Researcher: The target is a NADAR domain-containing protein from Bdelloidea, possibly a single domain of it: MTSEPVHFYGRNKPFNEFSNFHEAPIELDGYTWPTTEHYFQAQKFVHDQEHYLHVLNLPAPRAAFNYVRTYKSFVRPDWADVKDEVMLKACMAKFGQHKELKDLLLSTGDRLLVEHTENDSYWGDGGDGSGRNQLGITLMKNGFSTEIHERVAAFGDAGGSFAL

The starting design is a 78-residue minibinder: MAKQLIRLLHRAFRRYVAKNPGIDPEHRARIEALFDELEAKNLTRSQVVDALVDAFDTPERRRILAQVVAELEKLAGQ

This is the structural model for those sequences.
């Protein structure tokens, strides 16, 4: 039995919770971020506090996305080297801090997770499966790490591991 | 996908060992062999997790596995 891929993208579809636009606040780096998209886009300005805090306070993830396009010249020069790590950190926070989202991620088991969109060939599949699907890969890493933590907690947790 | 996750976790284990040289050397050797075995097979994520949990089979060893997973989370961009 090959499990069908989980295709996600856009509002009002099954598994739209996996999108960076899903409204699930995260506590990270000393701030409350409205979405993983806000966090991700703000890290492009980590050395420019005014742009960083501006993105934090934008009212919607689409605005955070568009802001970076407007201020592209201020993006940190090493962004390509860190963007995958930044994305995983955001996803770990999102799925670690929201029990329903954690349970949803775990429920996907061994299924391939695919950000299915014509609009992005790095984070998504490019619509036709030709893209890198890096967000899907990131979520599968997150699910793997999360499943191990849950299994370890179930077998031998004497109560001292919950702070992690 | 599982092979990539196995390689990442293997690297995380080696980082843990570098920080914790007092680990039982017989257990360390068995875990090294386990990673080689897991990478050679076509296992699902769930099968890999089952094998790891079975191999870290005491409360102390399960604490080690949790710490290895924390090292994995630091290797996320790779």
């Amino acid at each position: 039995m090959t499990s069908e891929p989980v295709h996600f993208y856009g509002r009002n579809k099954p598994f739209n919770e996996f999108s960076n636009f899903h409204e699930a606040p995260i506590e990270l780096d000393g701030y409350t971020w409205p979405t993983t998209e806000h966090y991700f886009q703000a890290q492009k300005f980590v050395h420019d506090q005014e742009h960083y805090l501006h993105v934090l306070n934008l009212p919607a993830p689409r605005a955070a996305f568009n802001y970076v396009r407007t201020y592209k010249s201020f993006v940190r020069p090493d962004w390509a080297d860190v963007k995958d790590e930044v994305m995983l950190k955001a996803c770990m926070a999102k799925f670690g801090q929201h029990k329903e989202l954690k349970d949803l991620l775990l429920s996907t088991g061994d299924r391939l997770l695919v950000e299915h969109t014509e609009n992005d060939s790095y984070w998504g599949d490019g619509g036709d499966g030709s893209g890198r699907n890096q967000l899907g890969i990131t979520l599968m890493k997150n699910g793997f790490s999360t499943e191990i933590h849950e299994r370890v907690a179930a077998f031998g947790d004497a109560g001292g591991s919950f702070a992690l | 996908m599982a092979k990539q996750l196995i390689r990442l976790l293997h690297r995380a284990f080696r980082r843990y060992v570098a920080k914790n040289p007092g680990i039982d050397p017989e257990h360390r050797a068995r875990i090294e062999a386990l990673f080689d075995e897991l990478e050679a097979k076509n296992l699902t994520r769930s099968q890999v997790v089952d094998a790891l949990v079975d191999a870290f089979d005491t409360p102390e060893r399960r604490r080690i596995l949790a710490q290895v997973v924390a090292e994995l989370e630091k290797l996320a961009g790779q």

Where does it sit?

Modeller: Binder helices 1, 3 and 4 lie against a mostly helical surface. The target offers nonpolar side chains such as M140, F144, I148 and F155, interspersed with polar K141, S145, E147, H149 and R151, plus a loop carrying G109 and D110. Every structure and binding outcome discussed here is computed, not measured.

Researcher: What does A76E do in binder helix 4?

Modeller: It is predicted to be neutral, so the starting design remains the parent sequence. Alanine rests against target L88, whereas glutamate only grazes target K141, and binder M1 loses contact with target I137. Glutamate could pair with lysine, but no salt bridge appears.

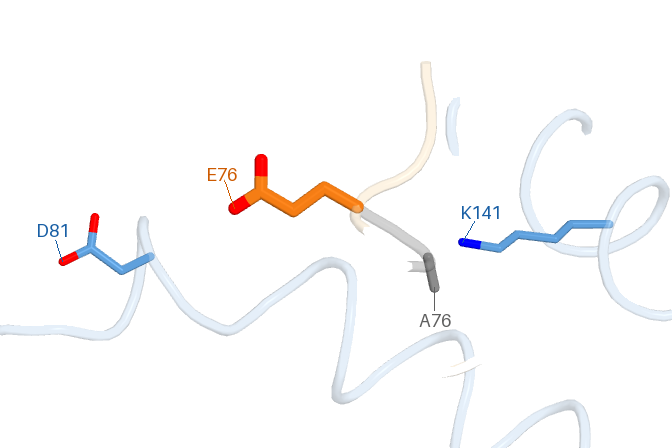
A76E near target D81 and K141, with the old binder laid onto the new pose, the old side chain gray, the new one orange and target residues blue. Only one of the repeated predictions is pictured each time, with dashes for its possible hydrogen bonds; the text counts only contacts that most of the models share.

Researcher: And R45W, in helix 3?

Modeller: That mutant is a poorer predicted binder. Tryptophan keeps the packing against target G109 and F144 and the backbone hydrogen bond to target D110. It gives up arginine's salt bridge to target E147 and hydrogen bond to the G109 backbone, and binder M1 again leaves target I137. Aromatic bulk apparently cannot replace those polar links.

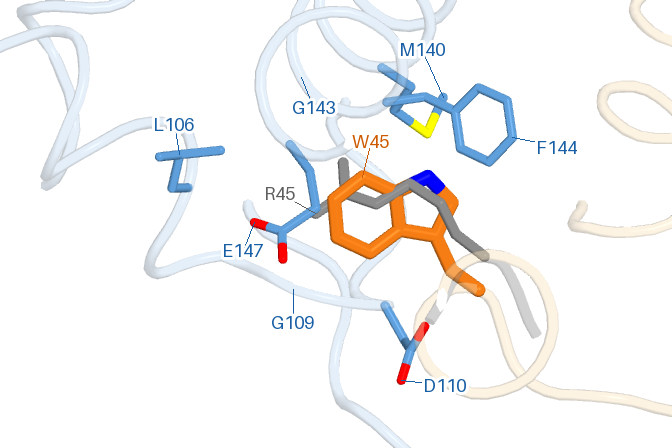
R45W beside target G109, D110, F144 and E147.

Researcher: How does V49F fare, a turn along that helix?

Modeller: It is disfavored by the calculation. Valine nestles among target F144, E147, I148 and R151. With phenylalanine the binder adopts another pose, and the ring meets target H149 and V152 instead, suggesting that it does not fit the original space.

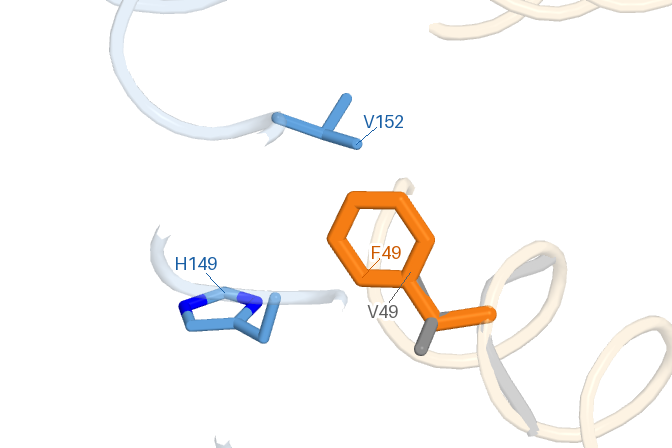
V49F with target H149 and V152, the old binder superimposed on the new pose.

Researcher: What about V49L?

Modeller: Predicted affinity is essentially unchanged, and valine stays. Leucine touches the same four target residues, although binder R45 no longer packs against target G109. The site seems to tolerate one more aliphatic carbon without rewarding it.

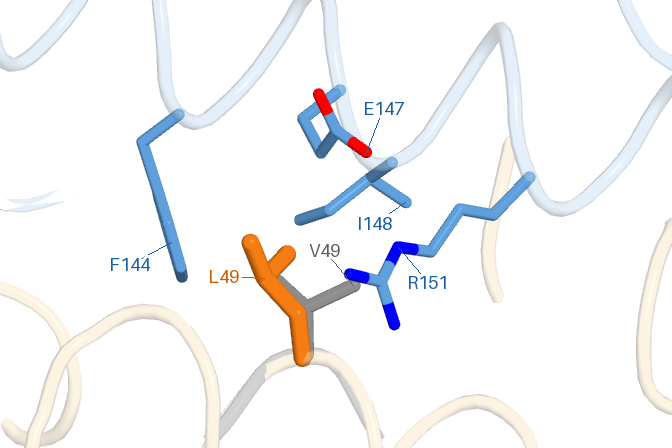
V49L among target F144, E147, I148 and R151.

Researcher: What happens with A2I, at the start of helix 1?

Modeller: Predicted affinity increases greatly, and this mutant becomes the parent sequence. Alanine has no consistent contact with the target, while isoleucine reaches target F144. Binder L5, L9, V48 and others already gather around that ring, so the larger hydrophobic side chain probably buries it more completely.

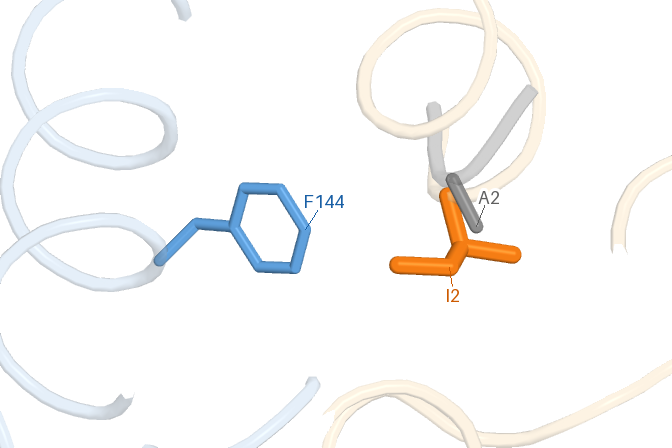
A2I next to target F144.

Researcher: With I2 in place, what does V49W do?

Modeller: It comes out far behind in the prediction. No reliable pose emerges, so there are no new contacts to interpret. Tryptophan is plausibly too large for valine's place against the target helix, in line with the phenylalanine result.

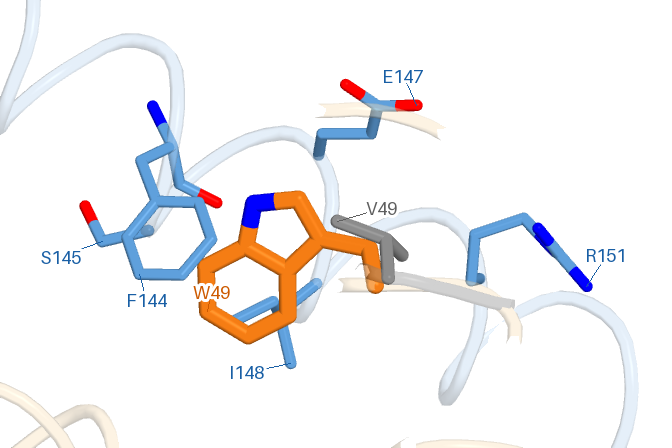
V49W laid onto the earlier design's pose, with target F144, S145, E147, I148 and R151.

Researcher: And R62L, in helix 4?

Modeller: It comes out level in the prediction, so arginine is retained. Both side chains lie against target V152 and F155, which suggests that arginine's hydrocarbon stem serves as well as leucine here. Elsewhere, binder T44 gains a contact with the target's M1, and binder V53 loses one with target F155.

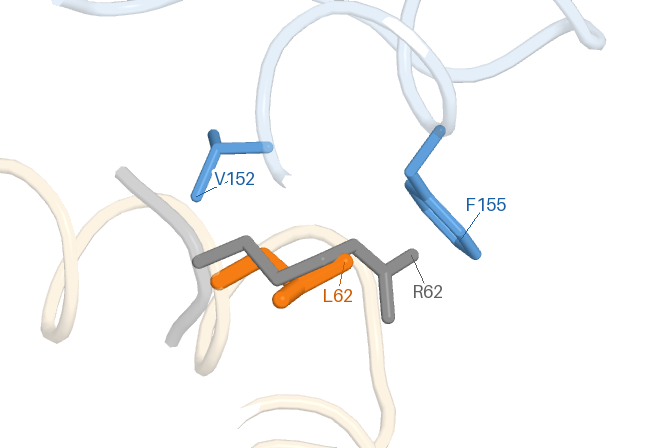
R62L alongside target V152 and F155.

Researcher: Back in helix 1, how does L5E compare?

Modeller: The mutation is predicted to be deleterious. Glutamate touches target K141 and F144 as leucine does, but forms no salt bridge with the lysine. Partly burying a charge beside the aromatic ring may be costly. New contacts from binder R45 to target G143 and from binder Q78 to target E85 do not compensate.

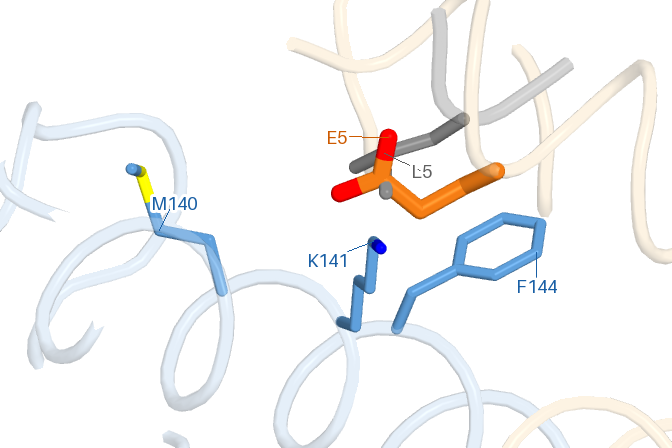
L5E with target M140, K141 and F144.

Researcher: What about L5V?

Modeller: Predicted affinity decreases. Valine keeps target F144 but loses target K141, even as binder T44 and R45 add packing with target D110 and G143, respectively. It is hydrophobic, but probably too short to span both of leucine's partners.

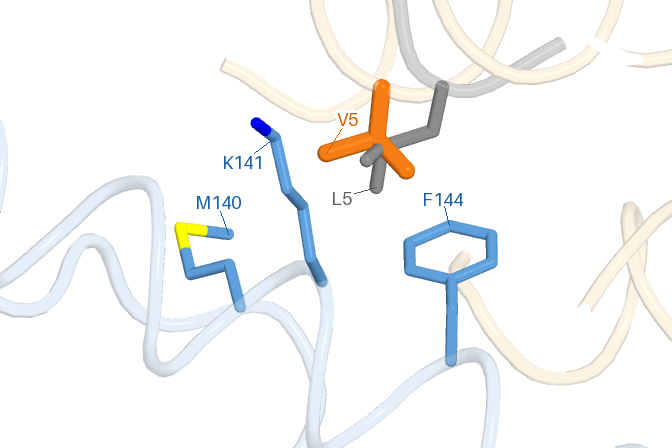
L5V near target M140, K141 and F144.

Researcher: What does D50Q do in helix 3?

Modeller: It is favored by the calculation and joins A2I in the parent sequence. Aspartate's salt bridge with target R151 becomes a hydrogen bond from glutamine. The longer, neutral side chain may meet the arginine at a lower cost in shedding water, though the contacts alone do not explain the gain.

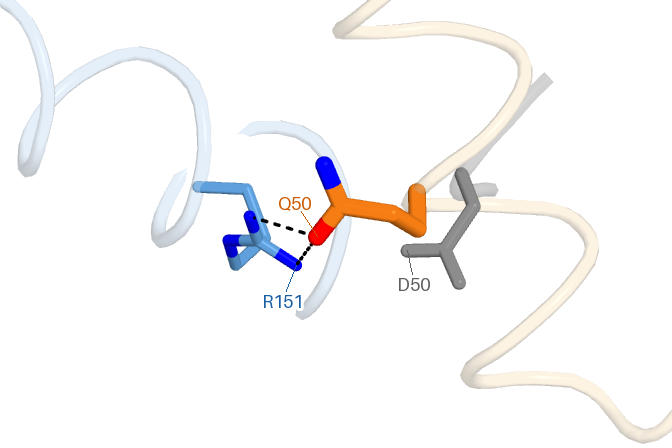
D50Q beside target R151.

Researcher: On that background, how does L5M fare?

Modeller: It is a much poorer predicted binder. Methionine preserves leucine's contacts with target K141 and F144. Binder R45 gains packing and a hydrogen bond at target G143, while binder E73 loses its hydrogen bond to target S145. Methionine's flexibility might contribute, but the size of the drop is not evident from these changes.

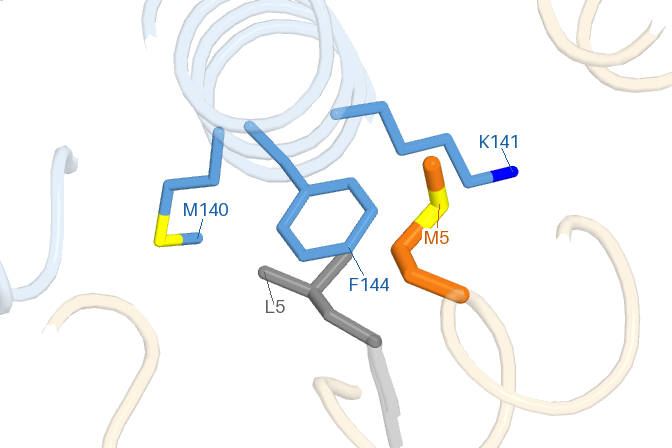
L5M alongside target M140, K141 and F144.

Researcher: And L5W?

Modeller: The calculation strongly disfavors it. Tryptophan adds target M140 to leucine's two partners, but binder R45 loses a hydrogen bond that it makes to the target L106 backbone in the parent sequence. The large ring may disturb the neighboring fit despite touching more of the target.

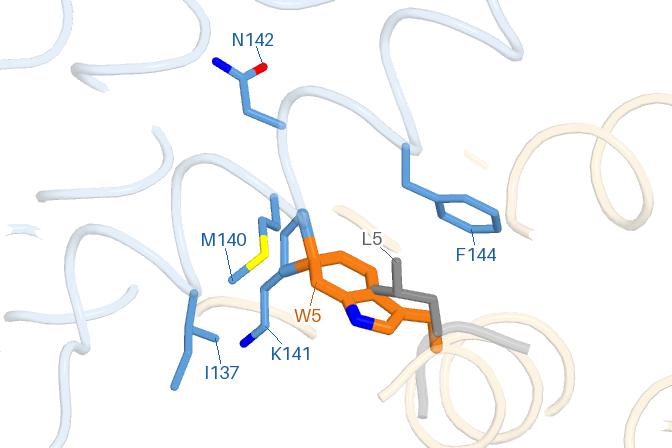
L5W among target I137, M140, K141, N142 and F144.

Researcher: What is the result for V49K?

Modeller: Predicted affinity decreases sharply, and the binder cannot be placed with confidence. Although target E147 is nearby, lysine would also bring its charge close to target F144, I148 and the positive R151. Taken together, the mutants here suggest a space suited to a modest aliphatic side chain.

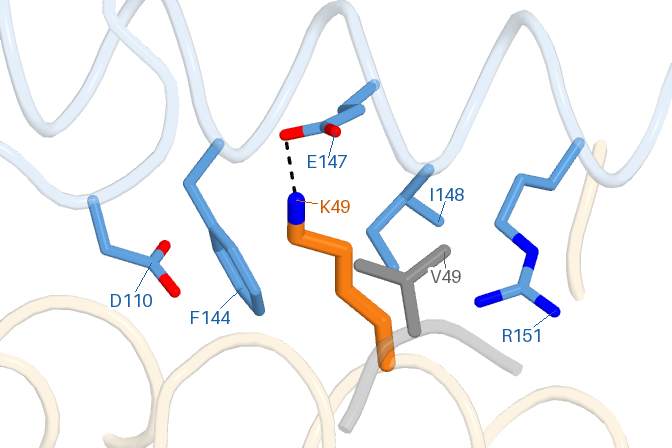
V49K with target D110, F144, E147, I148 and R151.

Researcher: How about L8F, in helix 1?

Modeller: That mutant comes out behind in the prediction. Leucine only brushes target K141, whereas phenylalanine packs against it, and binder A76 picks up target E85. However, binder I2 and L72 both lose target F144, and binder R45 loses its bond to target L106. The local gain seems to come at the expense of packing around F144.

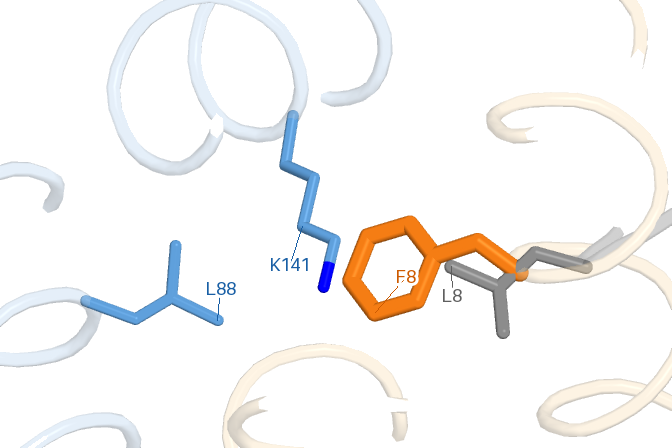
L8F near target L88 and K141.

Researcher: What does E73Y do in helix 4?

Modeller: It is predicted to be highly deleterious. Tyrosine still lies against target M92 and S145, but glutamate's hydrogen bonds to target S145 and H149 disappear. Binder V69, L72 and A76 also lose packing with target H149, F144 and K141, respectively, while binder L8 gains K141. The carboxylate probably anchors this stretch of helix.

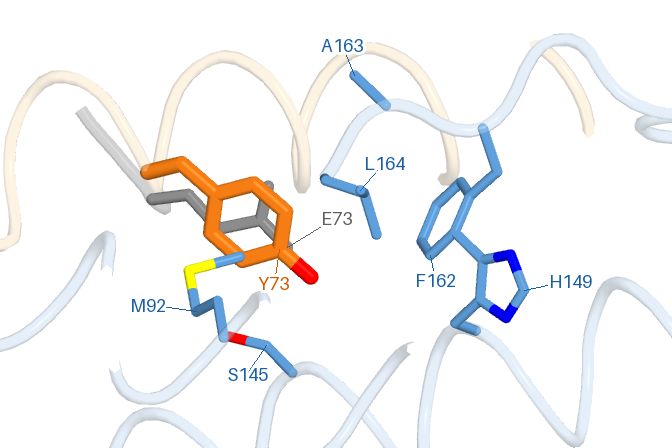
E73Y with target M92, S145, H149 and F162.

Researcher: And L5K?

Modeller: It falls far behind the parent sequence in the prediction. Lysine retains target F144 but loses target K141, possibly through repulsion between like charges. A new hydrogen bond from binder S46 to target E147 does not rescue it. Since nonpolar replacements also lose, leucine's shape seems to matter along with its hydrophobicity.

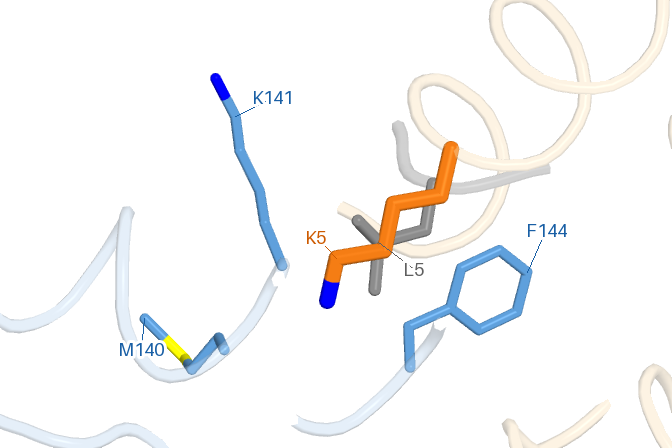
L5K beside target M140, K141 and F144.

Researcher: How does L72Y compare, in helix 4?

Modeller: It is a better predicted binder and is carried forward as the parent sequence. Leucine contacts only target F144. Tyrosine keeps that contact, extends to target K141 and S145, and hydrogen bonds to the K141 backbone. A ring with a polar tip appears to suit this mixed surface, even though binder L65 loses target V152.

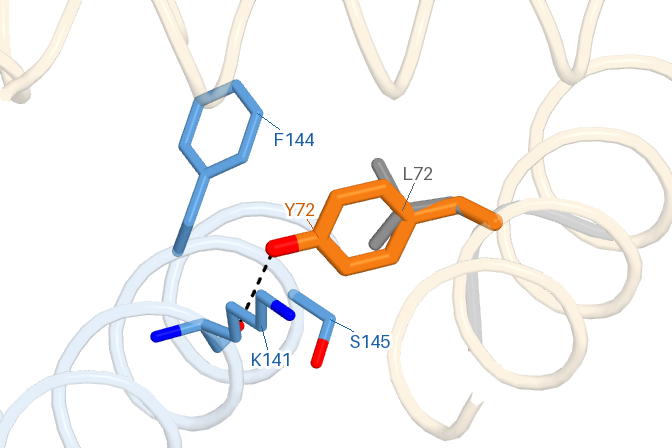
L72Y among target K141, F144 and S145.

Researcher: With Y72 present, what about R45N?

Modeller: The calculation disfavors it. Asparagine keeps the backbone bond to target D110 and the contact with target F144, and bonds to the target M140 backbone. Arginine's links to target L106, G109 and E147 are gone. Binder T44 and S46 gain bonds to D110, but binder S46, R62 and A76 lose interactions with target R151, V152 and K141, respectively. As with tryptophan, the likely cost is losing arginine's bridge between the target's loop and helix.

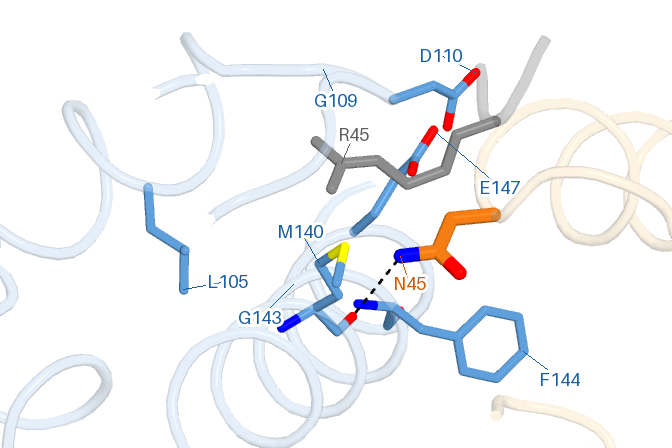
R45N near target G109, D110, M140, F144 and E147.

Researcher: Which design ranks highest overall?

Modeller: The one carrying A2I, D50Q and L72Y, which has a confidently modelled interface and is a far better predicted binder than the start. Its sequence is: MIKQLIRLLHRAFRRYVAKNPGIDPEHRARIEALFDELEAKNLTRSQVVQALVDAFDTPERRRILAQVVAEYEKLAGQ

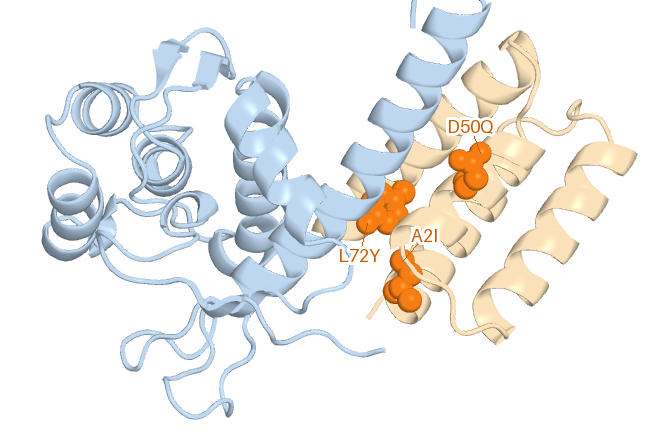
The whole final complex, with the target pale blue, the binder pale orange and side chains that differ from the start as orange spheres.

Researcher: What does this target want from a binder?

Modeller: The predictions favor a closely fitted hydrophobic enclosure around target F144. On the binder, that means isoleucine at 2, leucine at 5, valine or leucine at 49, and tyrosine at 72, which also bonds to the target backbone. Around it they favor specific polar partners: binder R45 for the target loop and E147, binder E73 for target S145 and H149, and glutamine over aspartate at 50 for target R151.

Binder positions 62 and 76 look more tolerant, though each is judged on one mutation. The predictions argue against aromatic bulk at 5, 8 or 49, lysine at 49, charged or even other nonpolar replacements for L5, and giving up the polar links of R45 or E73.